The target is a transcriptional regulator from Rhodococcus jostii RHA1. Its binding site is mostly helical, combining hydrophobic side chains with a row of arginines and a short strand.

Target sequence: MDDSTGRRRRGPQNRQRERVLDLVRASDGPVDAVELAEQLRLHVTTARFHLERLCEQGLVYRTRVASTGVGRPRTGYVAAQEYFDYQSLAELLALELGDTVEKRRRRAERVGRRWAQRVAVGSDTDTDAAAGTLDRGAQRTAELFRRMGFGPELTPPATPGTRRLLLHACPVRELAAAHPEVGCALHRGLLEGLLDPALRAELQPFAEPELCIAQVIADD

Starting minibinder: MTREELKKVAKSMLEEFGEDQREEVLEALFSILGLINSGEIDLKGGKISVEELRKAVKEYIRENR

A model of the two together, with the target as the first chain:
Amino acid sequence: MDDSTGRRRRGPQNRQRERVLDLVRASDGPVDAVELAEQLRLHVTTARFHLERLCEQGLVYRTRVASTGVGRPRTGYVAAQEYFDYQSLAELLALELGDTVEKRRRRAERVGRRWAQRVAVGSDTDTDAAAGTLDRGAQRTAELFRRMGFGPELTPPATPGTRRLLLHACPVRELAAAHPEVGCALHRGLLEGLLDPALRAELQPFAEPELCIAQVIADD
Amino acid sequence: MTREELKKVAKSMLEEFGEDQREEVLEALFSILGLINSGEIDLKGGKISVEELRKAVKEYIRENR
């Protein structure tokens, strides 16, 4: 590596701050400043100073430490690597559905169907009639997608046997873009799980960069 | 942090639930994402601790068994 720039030095405060960060990283859960100071043999004020600097640098986050049910929270600190972007973690967990594209796709479709059935439980205002209730089927699908966080917009029909839902707020958009065998399969499973057998759906993912379109179709 | 560290966290979490529960874990994750998108729950800028996530997933699976 490079030693011609051996002017990079660790000052005493930088080494001390690294020790603070290392301890927070090694802790099993949040650590408060008093506990940290005791373990590192620092004054609490010094420990707080470093923790605040680490928070400003985005390397540590403040959180509430759960108490024994009294509801008296204390400030705890966790290393940033303990707090993940939920989207990124969901992506990594989705990749663990299987070691092949096909296995992940099949399992993602099952997840979608199960999720749809769970959301539909306890809401049985759905009608099973196909041609006469296409509008009702589309409206119910839109209502369920809204509850799932998809931001649906039911548009006026362009053709007699079709209804369109514009999906503005797909909760798995980034996942579907990066891993369509999971994200798009999830959407397909959702649609299959929500619709009456007399209706079918087609999904057009990324009809525009931030928009997916689902069409509800009455056969006949 | 790094993608490799995220992978270790993901694997550790999945070992707790077993292979036959991976679909339920993913379902729980997407349901929580949906609740965030709908505004029914508020996470700190979309961030969650491993411990909070593990508890939420266990709760989801228990309630939906």

The binder has three helices and 65 residues, so any higher residue number below belongs to the target. All structures, and all verdicts on whether a change strengthens, weakens or maintains binding, are computed rather than measured. Each mutant is built on and compared with the template, the best design so far.

## Mutant 1

What happens with Glu23 to Asp, Leu26 to Glu and Ala56 to Leu?

Prediction: Affinity is expected to be lower. In helix 2, Asp23 keeps salt bridges to the target's Arg107 and Arg110 but loses Val111 and Arg114. Glu26 pairs with Arg107 but gives up Ala94, and the binder shifts. Leu56 makes no lasting contact. Charge at hydrophobic position 26 is a plausible culprit, though it is not isolated here.

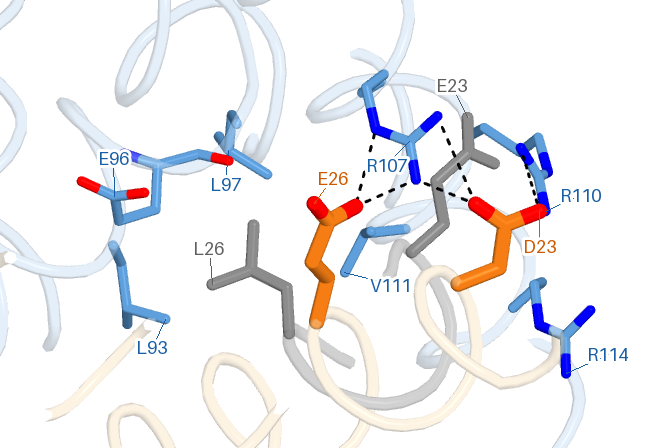
Glu23 to Asp and Leu26 to Glu near target Leu97, Arg107 and Arg110, with old side chains gray, new ones orange and target residues blue. Throughout, dashed lines are the polar contacts of just the one model drawn; some don't hold up in repeat predictions, and the text doesn't count them.

## Mutant 2

How does the binder respond to Glu27 to Ile and Ile36 to Val?

Prediction: Computed affinity is about the same, so the template stays. Ile27 still lies against the target's Arg114 and Trp115, but its salt bridge to Arg118 becomes simple packing. Val36 reaches Tyr83 and the binder's Glu24 pairs with Arg114, perhaps compensating.

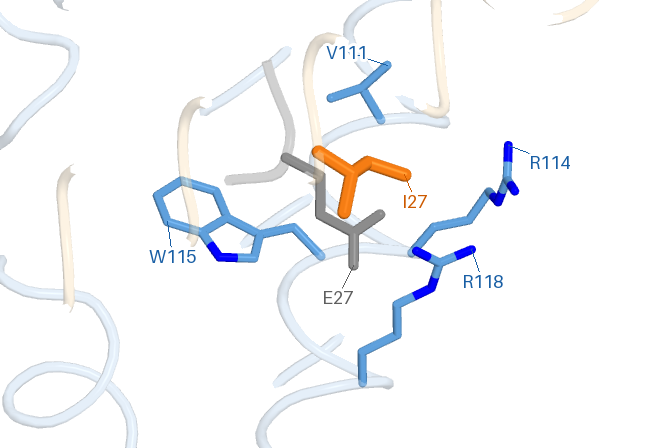
Glu27 to Ile beside target Arg114, Trp115 and Arg118.

## Mutant 3

What about Ala10 to Leu with Gly46 to Pro?

Prediction: The modelled effect is negative. Leu10 extends its helix 1 contacts from the target's Leu93 to Leu89 and Leu92. However, loop residue 46 loses its backbone hydrogen bond with Tyr86. Proline has no amide hydrogen and restricts the backbone, which may outweigh the added packing.

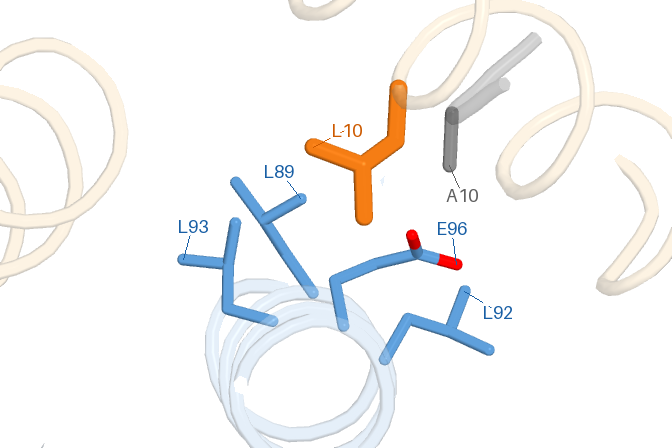
Ala10 to Leu among target Leu89, Leu92 and Leu93.

## Mutant 4

What does Phe30 to Lys do?

Prediction: Expected affinity is far lower. Phe30 projects from helix 2 into a pocket formed by the target's Trp115, Val172, Leu175 and Leu186. With lysine, the binder cannot be placed reliably, probably because a charge is costly to bury there.

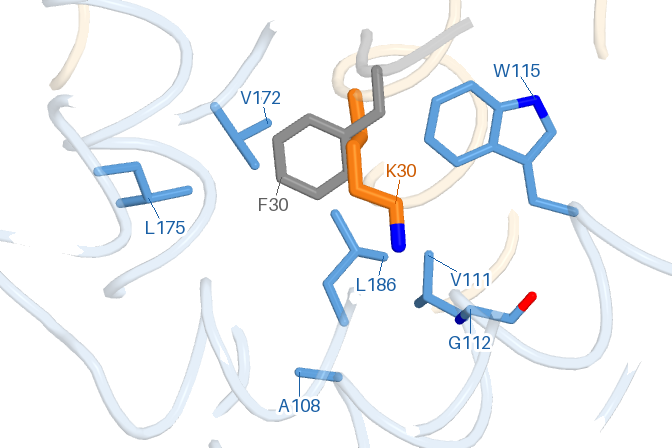
Phe30 to Lys, overlaid on the template's pose, with target Trp115, Val172, Leu175 and Leu186.

## Mutant 5

Do Ile32 to Leu and Glu52 to Asp make a difference?

Prediction: The computed effect is neutral, and neither is kept. Leucine rests on the target's Tyr86 as isoleucine does, while shortening residue 52 removes only a glancing contact with Tyr83. Both changes preserve the side chain's chemistry.

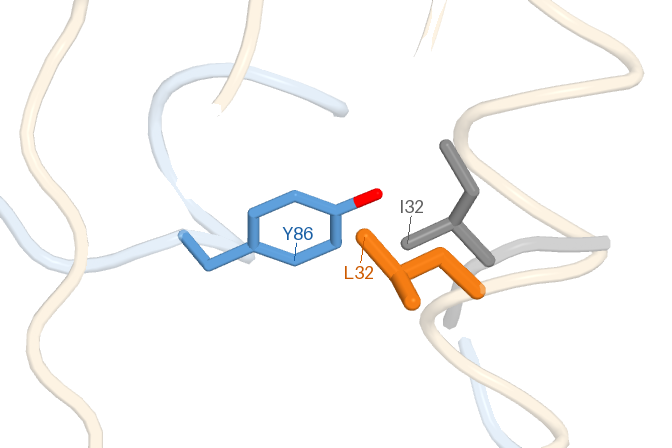
Ile32 to Leu next to target Tyr86.

## Mutant 6

What follows from Arg3 to Ser and Glu23 to Arg?

Prediction: The modelled effect is strongly negative, and no convincing complex emerges. In the template, Arg3 only brushes the target's Leu92, whereas Glu23 pairs with Arg107, Arg110 and Arg114. Repulsion from adding another arginine to that cluster is the likelier cause.

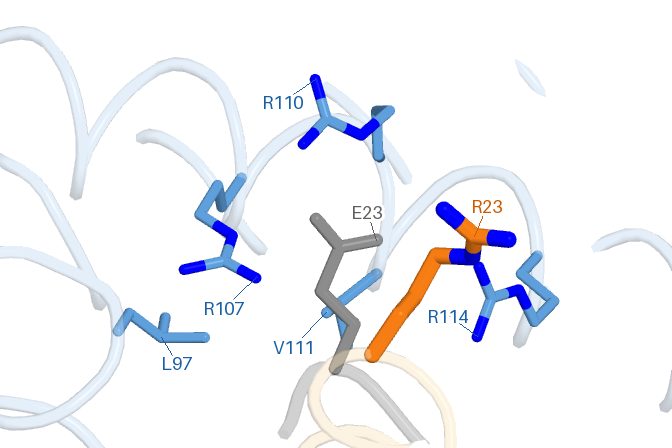
Glu23 to Arg, overlaid on the template's pose, with target Arg107, Arg110 and Arg114.

## Mutant 7

How does Glu23 to Asp fare alongside Gly34 to Thr?

Prediction: Computed affinity is higher, and this becomes the template. Gly34 hardly reaches the target, but Thr34 settles against Trp115, Met148 and Pro171 as the binder shifts. Asp23 retains Val111 and, in this model, only the Arg110 salt bridge. Filling the space at position 34 may explain the gain, although the two changes are not separated.

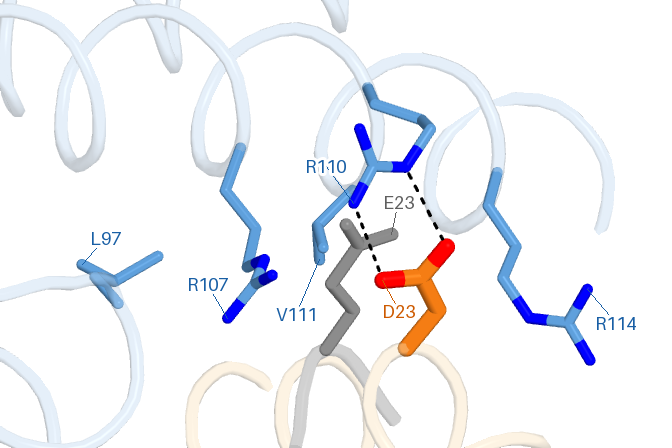
Glu23 to Asp near target Arg107, Arg110, Val111 and Arg114.

## Mutant 8

What is the effect of Glu24 to Tyr?

Prediction: The modelled effect is positive, so Tyr24 joins the template. A salt bridge to the target's Arg114 gives way to faint contact with Arg114 and Arg118, which does not explain the gain. The benefit may be indirect: the binder moves, bringing its Met1, Leu6 and Ala10 against Phe84, Ser88 and Leu92, respectively.

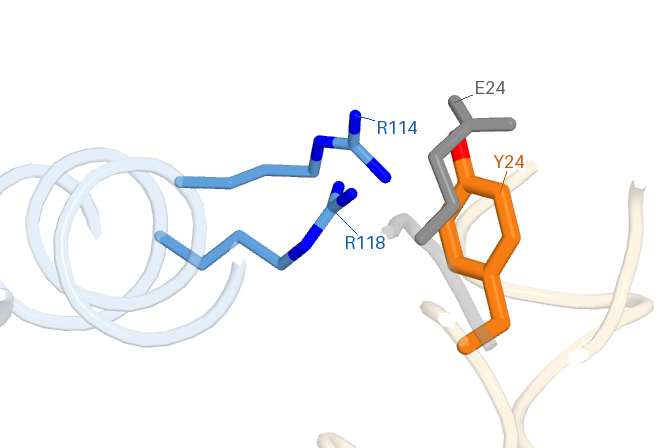
Glu24 to Tyr beside target Arg114 and Arg118.

## Mutant 9

What does Glu27 to Ile do alone on this template?

Prediction: Expected affinity is much lower, with no dependable binding arrangement. Glu27 contacts the target's Val111 and Trp115 and forms a salt bridge with Arg118, which isoleucine cannot do. Mutant 2 tolerates this change, perhaps because it still has Glu24 to pair with the arginine row.

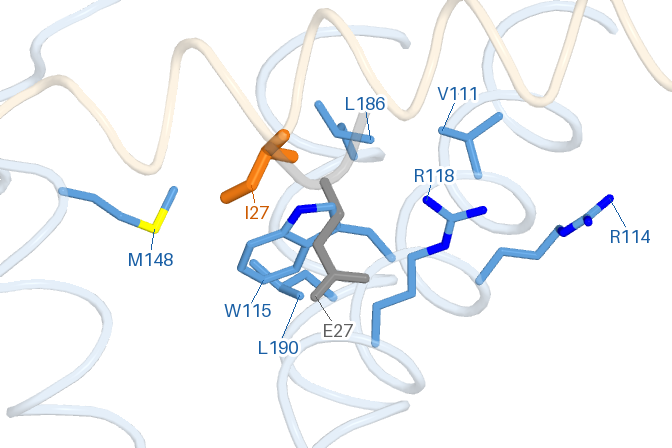
Glu27 to Ile with target Val111, Trp115 and Arg118.

## Mutant 10

Does Tyr24 to Phe matter?

Prediction: The computed effect is strongly negative. Without its hydroxyl, the ring leans on the target's Arg118, while the binder's Leu26 loses Ala108 and Leu186 and its Leu6 loses Ser88. Looser packing elsewhere may contribute, but the local contacts do not explain so large a drop.

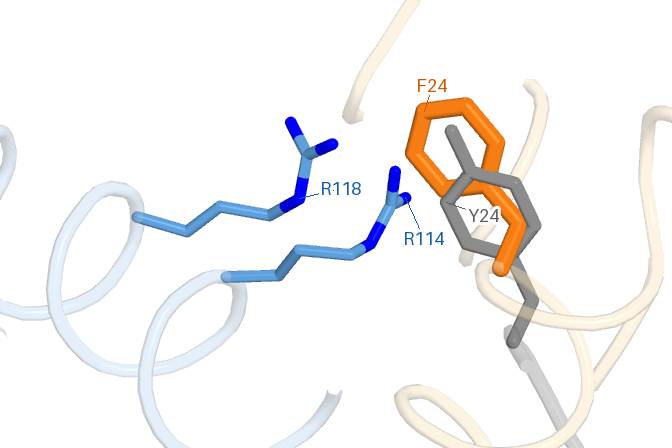
Tyr24 to Phe beside target Arg114 and Arg118.

## Mutant 11

What comes of Asp23 to Glu, Ile32 to Leu and Leu33 to Phe?

Prediction: Modelled affinity is far lower. Glu23 pairs with the same three target arginines that Asp23 now reaches. Phe33 adds Gln87 and Ala90 to its contacts with Tyr86 and Val172, but Leu32 leaves Tyr86. The binder shifts and helix 1 loses contacts. Since Glu23 and Leu32 are tolerated earlier, the bulky Phe33 is the main suspect.

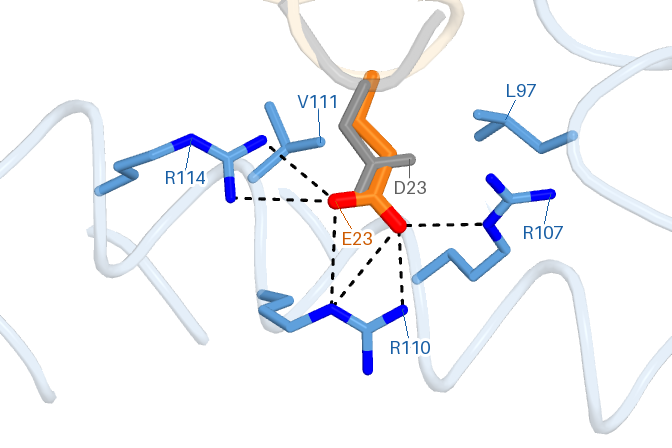
Asp23 to Glu, with the template overlaid on the new pose, near target Arg107, Arg110 and Arg114.

## Mutant 12

How does Leu26 to Glu behave by itself?

Prediction: The expected effect is strongly negative, and the complex cannot be modelled with confidence. Leu26 nestles among the target's Ala94, Leu97, Arg107, Ala108, Val111 and Leu186. Despite the arginine, this pocket seems too hydrophobic for a carboxylate, supporting the suspicion from mutant 1.

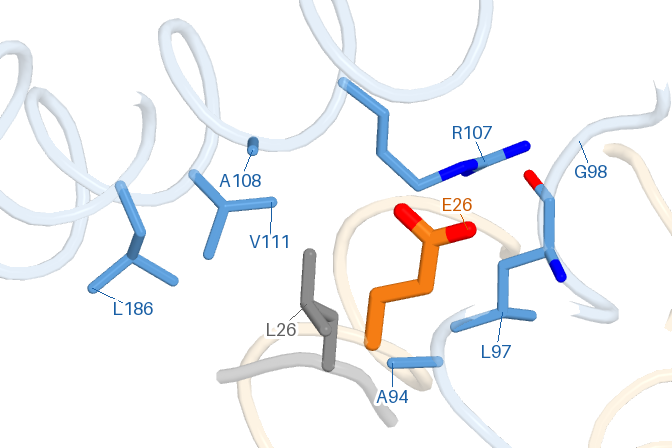
Leu26 to Glu, overlaid on the template's pose, with target Leu97, Arg107, Val111 and Leu186.

## Mutant 13

What happens with Leu6 to Ala?

Prediction: Computed affinity is much lower. Leu6 spans the target's Phe84, Ser88, Leu89 and Leu92, while alanine holds none of them. The binder's Met13 and Leu14 also lose contacts, suggesting that Leu6 anchors helix 1.

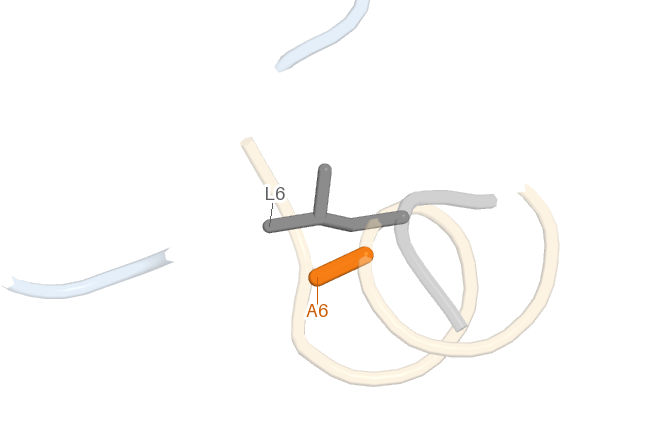
Leu6 to Ala, with the template overlaid on the new pose and no target residue near enough to draw.

## Mutant 14

How do Met1 to Gly, Met13 to Ile and Leu14 to Val work together?

Prediction: Modelled affinity is higher, and all three enter the template. Gly1 gives up the target's Phe84, Ile13 keeps Leu93, and Val14 keeps Glu96 and Leu97 but loses Leu93. In helix 2, Val25 gains Leu97 and Leu29 gains Ala94. More compact side chains may let that helix settle closer, though no single change can be credited.

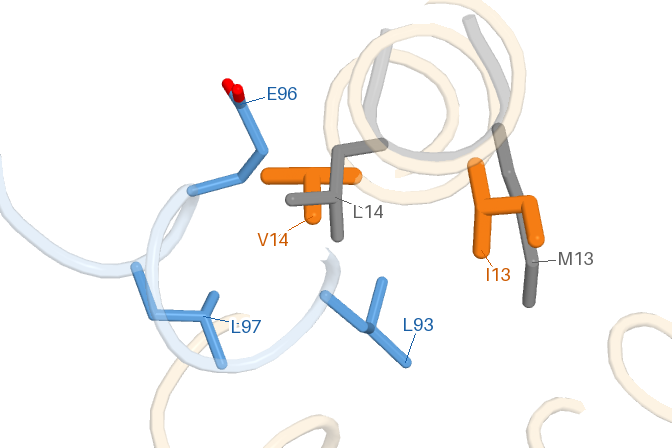
Leu14 to Val and Met13 to Ile near target Leu93, Glu96 and Leu97.

## Mutant 15

What about Leu6 to Phe with Leu26 to Gln?

Prediction: The pair has a strongly negative computed effect. Phe6 keeps most of leucine's neighbours but loses the target's Leu89, and Gln26 loses Ala108 and Leu186. Even an uncharged polar group may suit position 26 poorly, though the larger ring could share the blame.

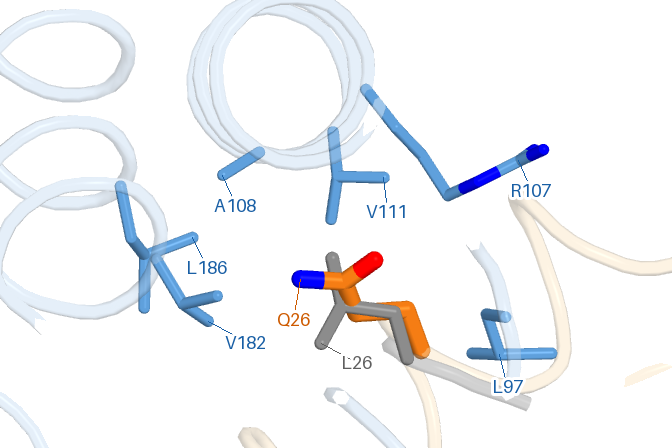
Leu26 to Gln among target Leu97, Ala108, Val111 and Leu186.

## Mutant 16

What results from Asp23 to Thr, Ser49 to Glu and Glu52 to Tyr?

Prediction: Expected affinity is far lower. Thr23 touches the target's Arg107 and Val111, but offers only a hydrogen bond to Arg114 in place of the salt bridges. Glu49 merely grazes Gln81 and Tyr83, where serine sits closely, and Tyr52 makes no stable contact. The binder shifts, and the lost charge pairing probably contributes to the drop.

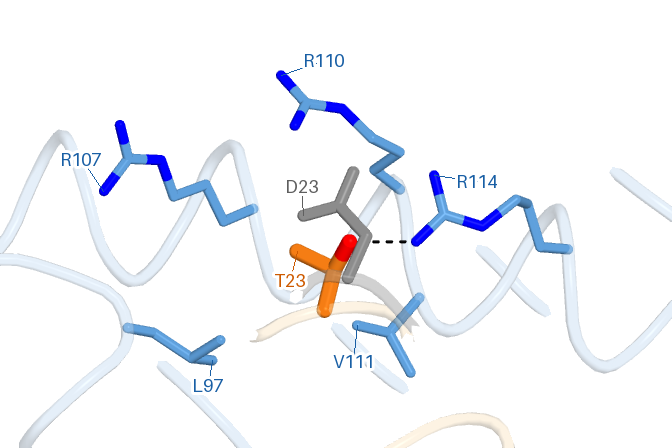
Asp23 to Thr near target Arg107, Arg110 and Arg114.

## What this target wants

The best design is mutant 14, with a confidently modelled interface and far higher predicted affinity than the start. It carries Met1 to Gly, Met13 to Ile, Leu14 to Val, Glu23 to Asp, Glu24 to Tyr and Gly34 to Thr.

Final sequence: GTREELKKVAKSIVEEFGEDQRDYVLEALFSILTLINSGEIDLKGGKISVEELRKAVKEYIRENR

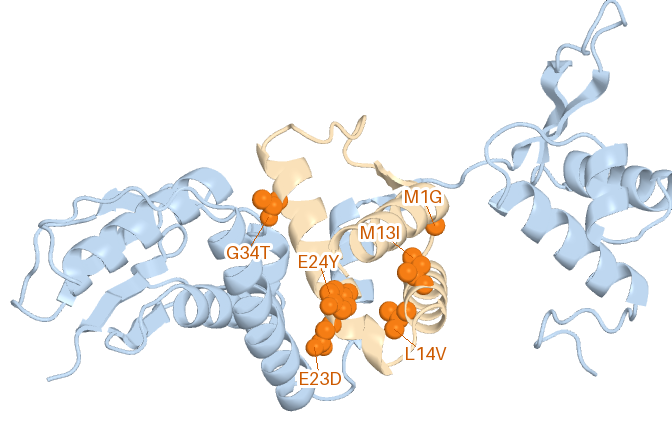
The final complex, with the target pale blue, the binder pale orange and side chains that differ from the start as orange spheres.

The predictions favor hydrophobic anchors on the binder: Leu6 against the target's Phe84 and Leu92, Leu26 between Leu97 and Val111, and Phe30 in the Trp115 pocket. Beside these, they favor acids at position 23, facing Arg107, Arg110 and Arg114, and at position 27, facing Arg118. Tyrosine is preferred to glutamate or phenylalanine at position 24, for unclear reasons. Thr34, Ile13 and Val14 are supported only as parts of combinations. Gly46 and Ile48 add backbone hydrogen bonds to the target's strand.

The predictions argue against charge at positions 26 and 30, shrinking Leu6, and removing the acid at 27 in the Tyr24 design. Less directly, they disfavor arginine or threonine at 23, glutamine at 26, phenylalanine at 33 and proline at 46.